Tuning a minibinder against a DUF6915 protein

A tryptophan on one of the target's helices sat where a glutamate, a phenylalanine and an arginine of the binder converged. The target was a DUF6915 domain-containing protein from Alphaproteobacteria, and its partner was a 67-residue minibinder. All structures and changes in binding described here were computed, not measured in a lab.

Target sequence: MAHPYHHALSSVKKWGGTVDDYQAIHAWYDSSKAHSADFRHRAMFHHAAGIWQSEAIFGSTITLSTGRIIPTRWVGEQHVREDLGLIPSFTDWVKTIRPEPWMGRTEKIEALADPHLAPPVLEVR

Starting binder: GERDIEYVVIFKDKDGNPIVVDYSEYYSEELGKPSSSFYSEEKAKEFIEFMKKLYPDVKYEIKRFER

Predicted complex (target, then binder):
Amino acid sequence: MAHPYHHALSSVKKWGGTVDDYQAIHAWYDSSKAHSADFRHRAMFHHAAGIWQSEAIFGSTITLSTGRIIPTRWVGEQHVREDLGLIPSFTDWVKTIRPEPWMGRTEKIEALADPHLAPPVLEVR
Amino acid sequence: GERDIEYVVIFKDKDGNPIVVDYSEYYSEELGKPSSSFYSEEKAKEFIEFMKKLYPDVKYEIKRFER
């Protein structure tokens, strides 16, 4: 059984309707599995920017088969939270990536990765 | 309760059509995540005032959802 079906069952328990109301959204989040063999595929969509992208794809709200209208973002937040235990930003995913030459403009970024030049570590949250 | 209701900001064009605006780096401490939604209408209004500085032509609507 695919993870999207498990997530869709959980959505039904939260807001009602049927698996079909949610399946396409959950499948979209997990479509990145085609691009990575391990957990890192989630860097593609499992974050707040992915949730924002899902609103562009599926609309700002969805209408369930019961007639209930819910924000699309709730489904993505559920999916990401179920997989990760939290909802990171895209920046949270990528902030530890070291610059590589093919990324462009890496000389400035590599200097900022120096501990003396790095942004302060934030201890919020 | 105070966590039973979520106030979600909806972004619209001049014709009232929903549009996509990137809010994904704005953290909500109330929800523990980057968000354009909040547990209070006051926080949603504060967010809108900030966003209007970036996107003044966007129409903003606060919708109330019961979790």
């Amino acid at each position: 059984m695919a993870h999207p079906y498990h997530h869709a069952l959980s959505s039904v328990k939260k807001w009602g309707g049927t698996v079909d109301d949610y399946q396409a959204i959950h499948a979209w989040y997990d479509s990145s599995k085609a691009h990575s063999a391990d957990f890192r595929h989630r860097a593609m969509f499992h974050h707040a920017a992915g949730i924002w992208q899902s609103e562009a794809i599926f609309g700002s709200t969805i209408t369930l088969s019961t007639g209930r209208i819910i924000p699309t973002r709730w489904v993505g937040e559920q999916h990401v939270r179920e997989d990760l235990g939290l909802i990171p930003s895209f920046t949270d995913w990528v902030k530890t990536i070291r610059p590589e030459p093919w990324m462009g403009r890496t000389e400035k970024i590599e200097a900022l990765a120096d501990p003396h030049l790095a942004p302060p570590v934030l201890e919020v949250r | 309760g105070e966590r039973d209701i979520e106030y979600v900001v909806i972004f619209k064009d001049k014709d009232g059509n929903p549009i996509v605006v990137d809010y994904s780096e704005y953290y909500s401490e109330e929800l523990g995540k980057p968000s354009s939604s909040f547990y209070s209408e006051e926080k949603a209004k504060e967010f809108i005032e900030f966003m209007k500085k970036l996107y003044p032509d966007v129409k903003y609507e606060i919708k109330r959802f019961e979790r």

That tryptophan was the target's Trp74. A second one, Trp52, met a long binder loop that also reached the target's charged Glu55, Arg73 and Glu77. Each mutant carried one substitution in the binder and was compared with the baseline, the best design up to that point.

F65G removed a ring on the binder's second strand that had rested against the target's Ile69, Ile70, Pro71 and Trp74. Once this substitution was made, binding was expected to fall far below the baseline. The mutant could not be placed on the target with confidence. Glycine probably left this hydrophobic patch uncovered, and it may also have loosened the strand.

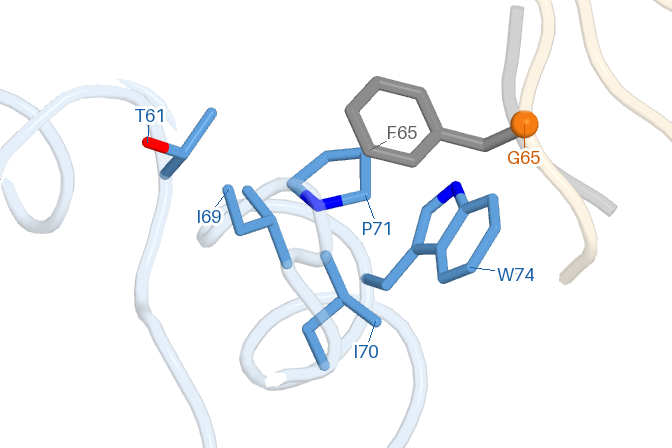
F65G is shown with the old side chain in gray, the new residue in orange, and the target's Ile69, Ile70, Pro71 and Trp74 in blue. In every panel, a dashed line is a polar contact in that particular model; a bond that most other predictions lack is treated as absent in the text.

D22S changed a loop aspartate that lay against the target's Trp52. With serine there, the predicted association seemed to deteriorate. No reliable bound arrangement emerged, so the cause was uncertain, though aspartate may have helped shape the loop.

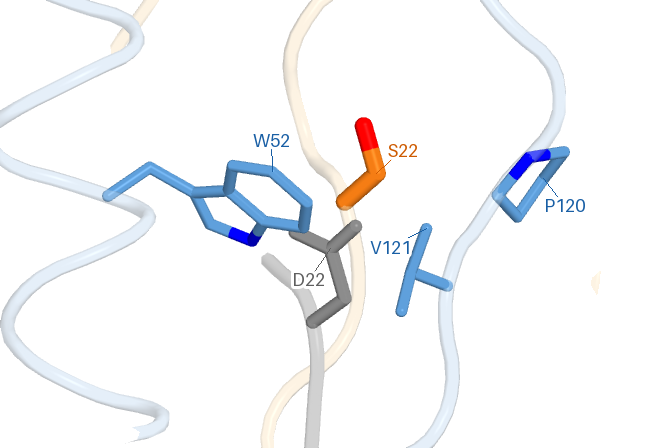
D22S is shown with the target's Trp52, Pro120 and Val121.

Y27Q replaced a loop tyrosine that had no consistent contact with the target. When modeled, it appeared to impair binding. The binder's placement became uncertain, and direct contacts did not explain the loss.

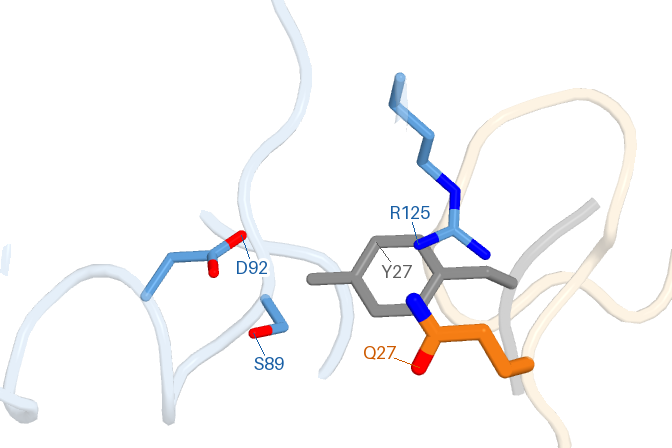
Y27Q is laid onto the earlier design's pose, with the target's Ser89, Asp92 and Arg125.

P34Y exchanged a loop proline that touched the target's Ala48 and Ser89. The model estimated that binding hardly changed, and proline stayed. Tyrosine touched only Ala48, while the binder's Asp22 gained a hydrogen bond to the target's Trp52 and the binder's Ser37 met the target's Arg73. Gains and losses may have balanced.

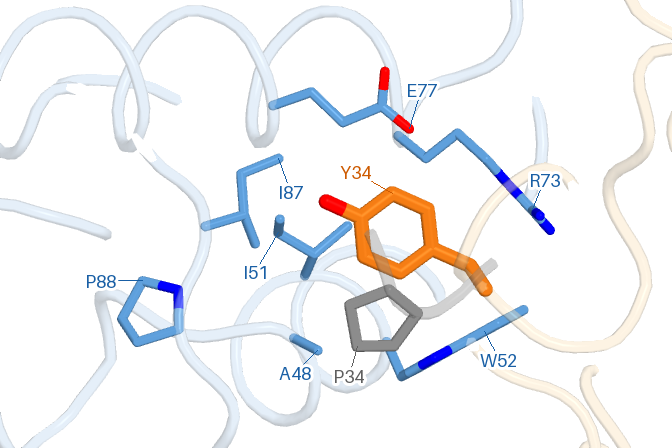
P34Y is shown among the target's Ala48, Trp52, Arg73 and Ile87.

E25R reversed the charge of a loop glutamate that hydrogen-bonded to the target's Thr91. In silico, affinity was predicted to stay about level, so glutamate was retained. Arginine found no lasting partner and the binder shifted, suggesting that the starting design could manage without this bond.

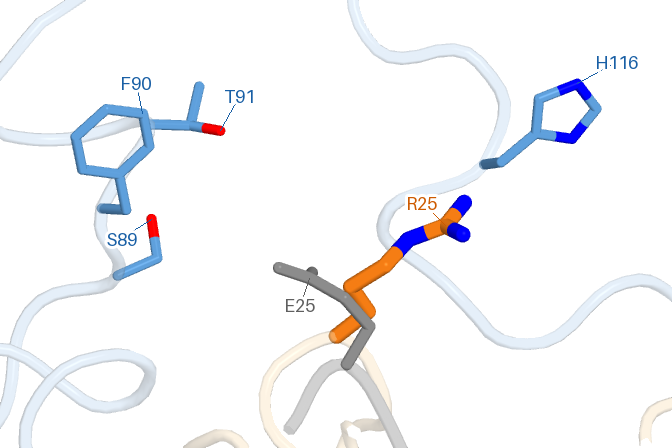
E25R is shown with the target's Ser89, Phe90 and Thr91.

E6K altered a first-strand glutamate that leaned on and hydrogen-bonded to the target's Trp74, close to the target's negative Glu77. Once lysine was in place, binding was expected to decrease relative to the baseline. No dependable complex was found. Losing the tryptophan contact may have cost more than relieving the charge repulsion gained.

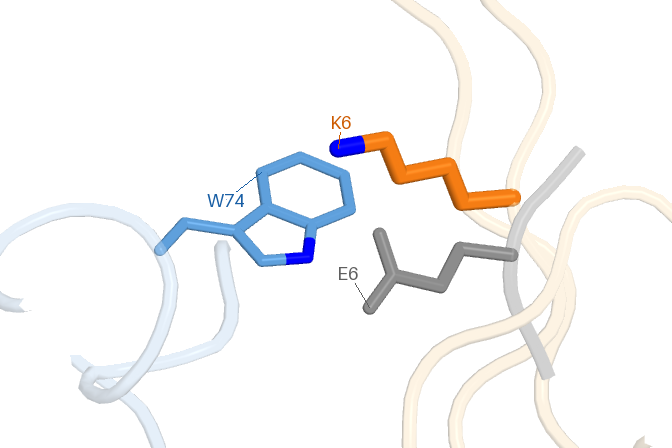
E6K is shown with the target's Trp74.

K33H replaced a loop lysine that lay against the target's Glu77 and Ile87, forming a salt bridge with the former but sitting near the target's positive Arg81. With histidine, the predicted association seemed to improve greatly, and this mutant became the baseline. The binder shifted, and histidine kept both packing contacts while hydrogen-bonding to Arg81. A compact, mostly neutral ring probably suited this spot between opposite charges better than a positive amine did.

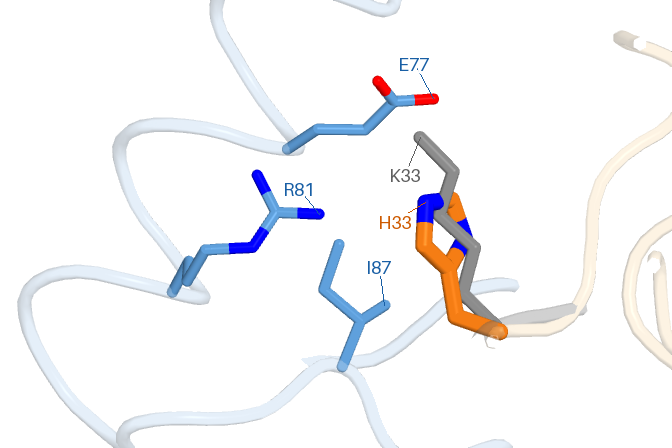
K33H is shown with the target's Glu77, Arg81 and Ile87.

S36Y enlarged a loop serine that hydrogen-bonded to the target's Arg73. Modeled on the new baseline, it appeared to impair binding severely. The binder no longer had a well-defined position, perhaps because a bulky ring could not fit where a small hydroxyl had.

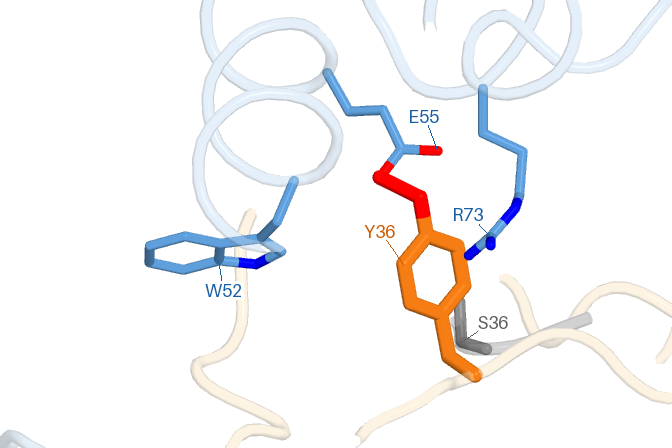
S36Y is shown with the target's Trp52, Glu55 and Arg73.

E25S shortened the glutamate that still hydrogen-bonded to the target's Thr91. The model estimated that it sharply diminished binding. Serine made no lasting contact, and the binder moved, lifting its Ser24 off the target's Ala48. New contacts with the target's Pro71, Arg73 and Pro115 did not compensate. Since arginine had been tolerated earlier, the Thr91 bond may have mattered more after K33H repositioned the binder.

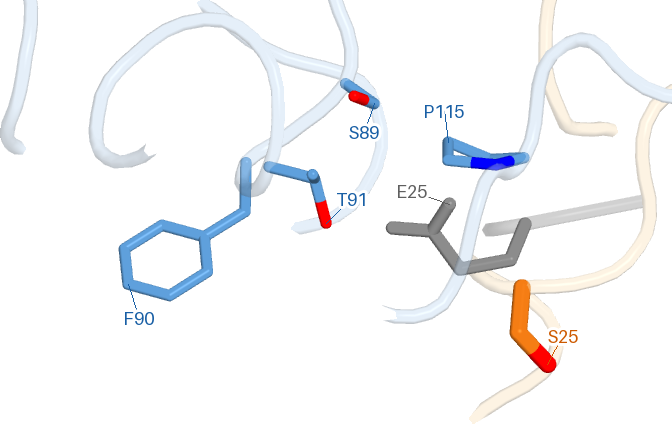
E25S is shown with the target's Ser89, Thr91 and Pro115.

V20P changed a loop valine that rested on the target's Trp52 and Ala56. In silico, affinity was predicted to rise substantially, and the substitution joined K33H in the baseline. Proline only grazed Trp52, and the binder shifted again. Its own contacts did not explain the gain, but proline restricts the backbone and may have held the loop in a favorable shape.

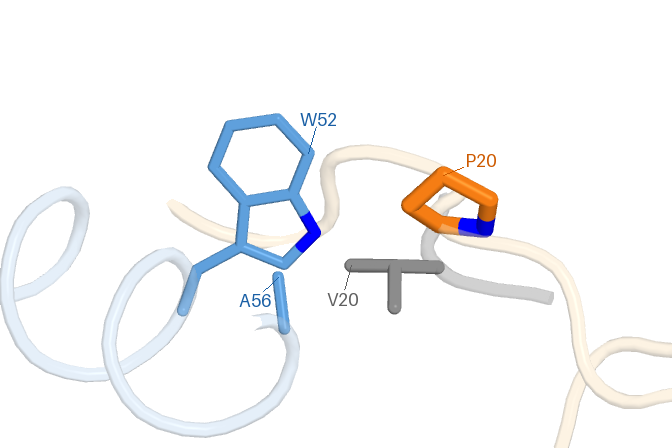
V20P is shown with the target's Trp52 and Ala56.

D22I put a hydrophobic side chain in place of the aspartate lying against the target's Trp52. Once this change was included, binding was expected to drop far below the baseline. Isoleucine still touched Trp52, but the binder moved and its Tyr23 lost hold of the target's Trp52 and Glu55, while new hydrogen bonds formed to the target's Ser89 and Arg73. Together with D22S, this suggested that aspartate helped position the neighboring loop residues.

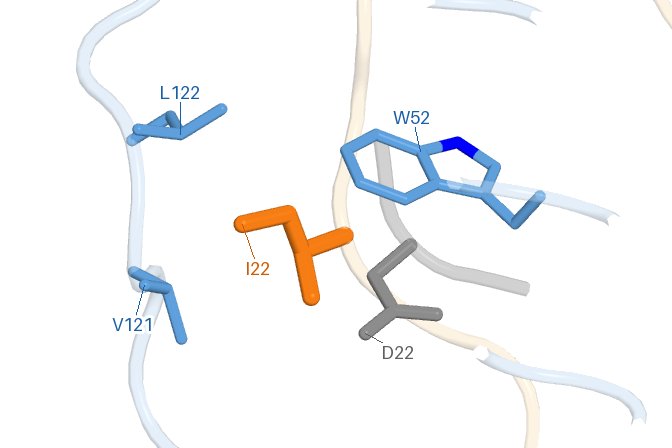
D22I is shown with the old binder laid onto the new pose, alongside the target's Trp52, Val121 and Leu122.

V8L lengthened a first-strand valine that by now only brushed the target's Pro71 and Arg73. With leucine, the predicted association seemed to deteriorate markedly. Leucine settled against Pro71 and other contacts appeared, but the shifted binder lost Ser24's contact with the target's Ala48 and Glu25's bonds to the target's Thr91. Extra bulk here may have levered the loop out of place.

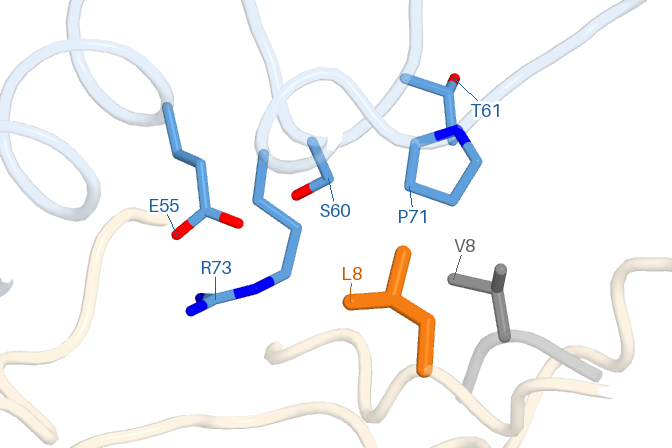
V8L is shown with the target's Thr61, Pro71 and Arg73.

R67D reversed the charge of the binder's terminal arginine, which lay against the target's Trp74 and made a backbone hydrogen bond to the target's Arg68. In the model, it appeared to impair binding heavily. Aspartate kept touching Trp74 but bonded to the target's Trp15 instead. The binder's first strand gained contacts with the target's Pro71 and Arg73, while the binder's Val21 and Tyr23 lost their bonds to the target's Trp52 and Glu55, respectively. The change apparently tipped the whole binder.

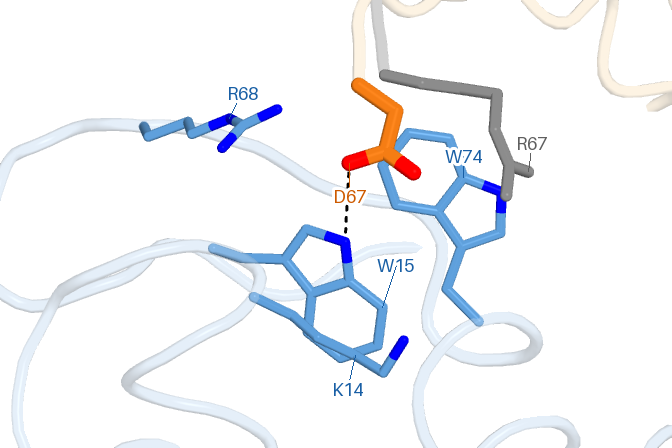
R67D is shown with the target's Lys14, Trp15, Arg68 and Trp74.

F65V trimmed the phenylalanine that now covered the target's Thr61, Ile70, Pro71 and Trp74. The model estimated that it greatly diminished binding. As with glycine, no trustworthy placement emerged. Valine is hydrophobic and suits strands, so the missing ingredient was probably the ring's reach and broad face.

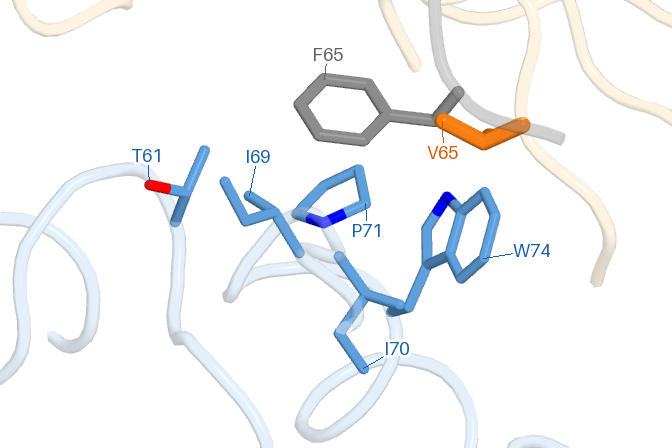
F65V is shown with the target's Thr61, Ile70, Pro71 and Trp74.

R67G removed the terminal side chain that lay against the target's Trp74. In silico, affinity was predicted to fall steeply. The backbone bond to the target's Arg68 survived, but the Trp74 contact vanished, and the binder's Val21 and Tyr23 lost the same bonds as in R67D. Both mutants suggested that arginine helped set the binder's overall orientation.

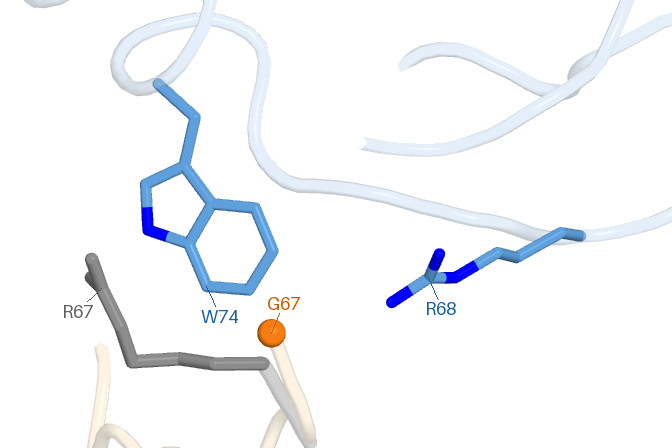
R67G is shown with the target's Arg68 and Trp74.

E25D took one carbon from the glutamate that now hydrogen-bonded to both the backbone and side chain of the target's Thr91. Once aspartate was substituted, binding was expected to decrease sharply. It only skimmed the target's Thr91, Pro119 and Pro120, and added packing elsewhere on the target's Pro71 and Ile69 did not make up for it. With the charge unchanged, reach was the likely issue in this baseline.

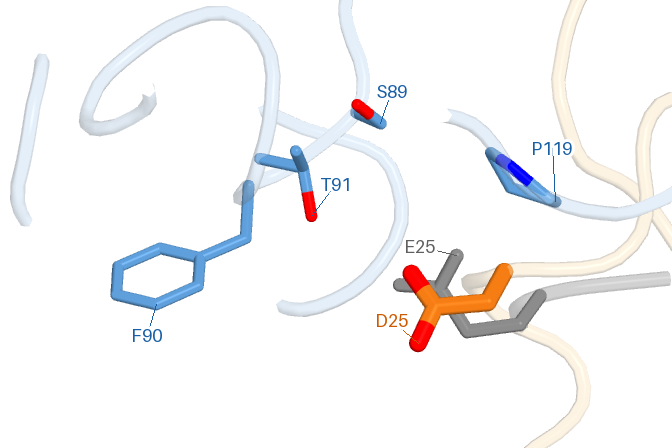
E25D is shown with the target's Ser89, Thr91 and Pro119.

H33Y enlarged the histidine that rested on the target's Glu77 and Ile87, though it no longer bonded to the target's Arg81 in this baseline. With tyrosine, the predicted association seemed to deteriorate badly. Tyrosine kept both contacts and hydrogen-bonded to Glu77, and further contacts formed elsewhere, yet the binder's Glu25 lost its bond to the backbone of the target's Thr91. A neutral ring was apparently not enough, and the larger one may have nudged the loop.

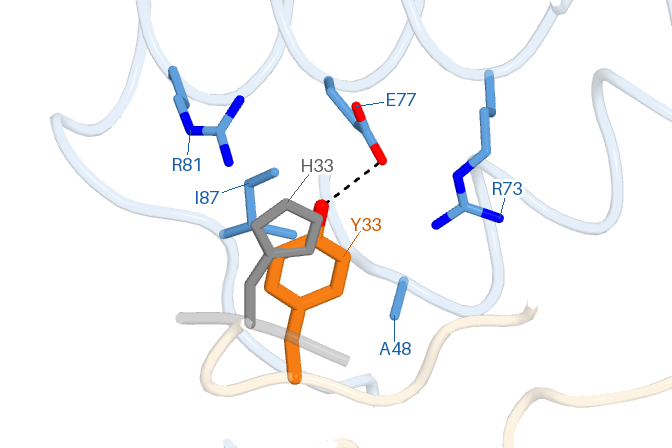
H33Y is shown with the target's Glu77, Arg81 and Ile87.

The best design overall carried K33H and V20P. It was predicted to bind far better than the starting design, with a confidently modeled interface.

Final binder: GERDIEYVVIFKDKDGNPIPVDYSEYYSEELGHPSSSFYSEEKAKEFIEFMKKLYPDVKYEIKRFER

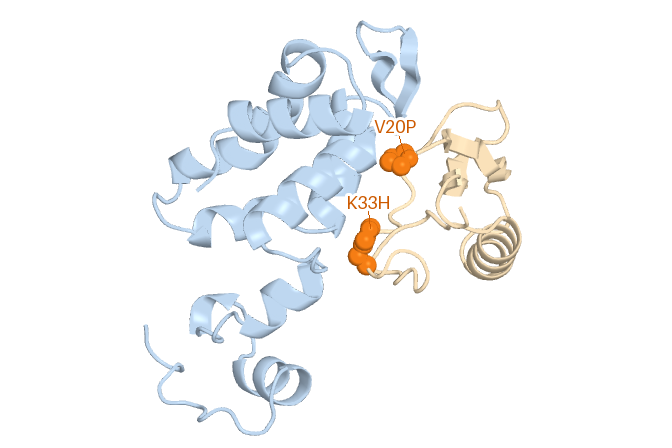
The whole final complex is shown with the target in pale blue, the binder in pale orange, and the side chains changed by V20P and K33H as orange spheres.

The predictions favored a binder that engaged both target tryptophans at once. Around the target's Trp74, they preferred the binder's broad aromatic Phe65, its long Arg67 and its hydrogen-bonding Glu6. Around the target's Trp52, they preferred a loop with proline at position 20 and aspartate at 22, in which the binder's Val21 backbone bonded to the tryptophan and its Tyr23 spanned the target's Trp52, Glu55 and Arg73.

Further along the binder's loop, the predictions favored a compact histidine at 33 beside the target's Glu77 and Ile87, a small serine at 36 facing the target's Arg73 and, once histidine was present, a glutamate at 25 long enough to reach the target's Thr91. They disfavored shrinking binder positions 65 or 67, placing lysine at 6, trading tyrosine for glutamine at 27, and adding bulk at 8, 33 or 36. Extra contacts were a poor guide on their own, since predicted binding repeatedly fell when they came at the expense of the loop's hold on the target's Trp52, Glu55 or Thr91.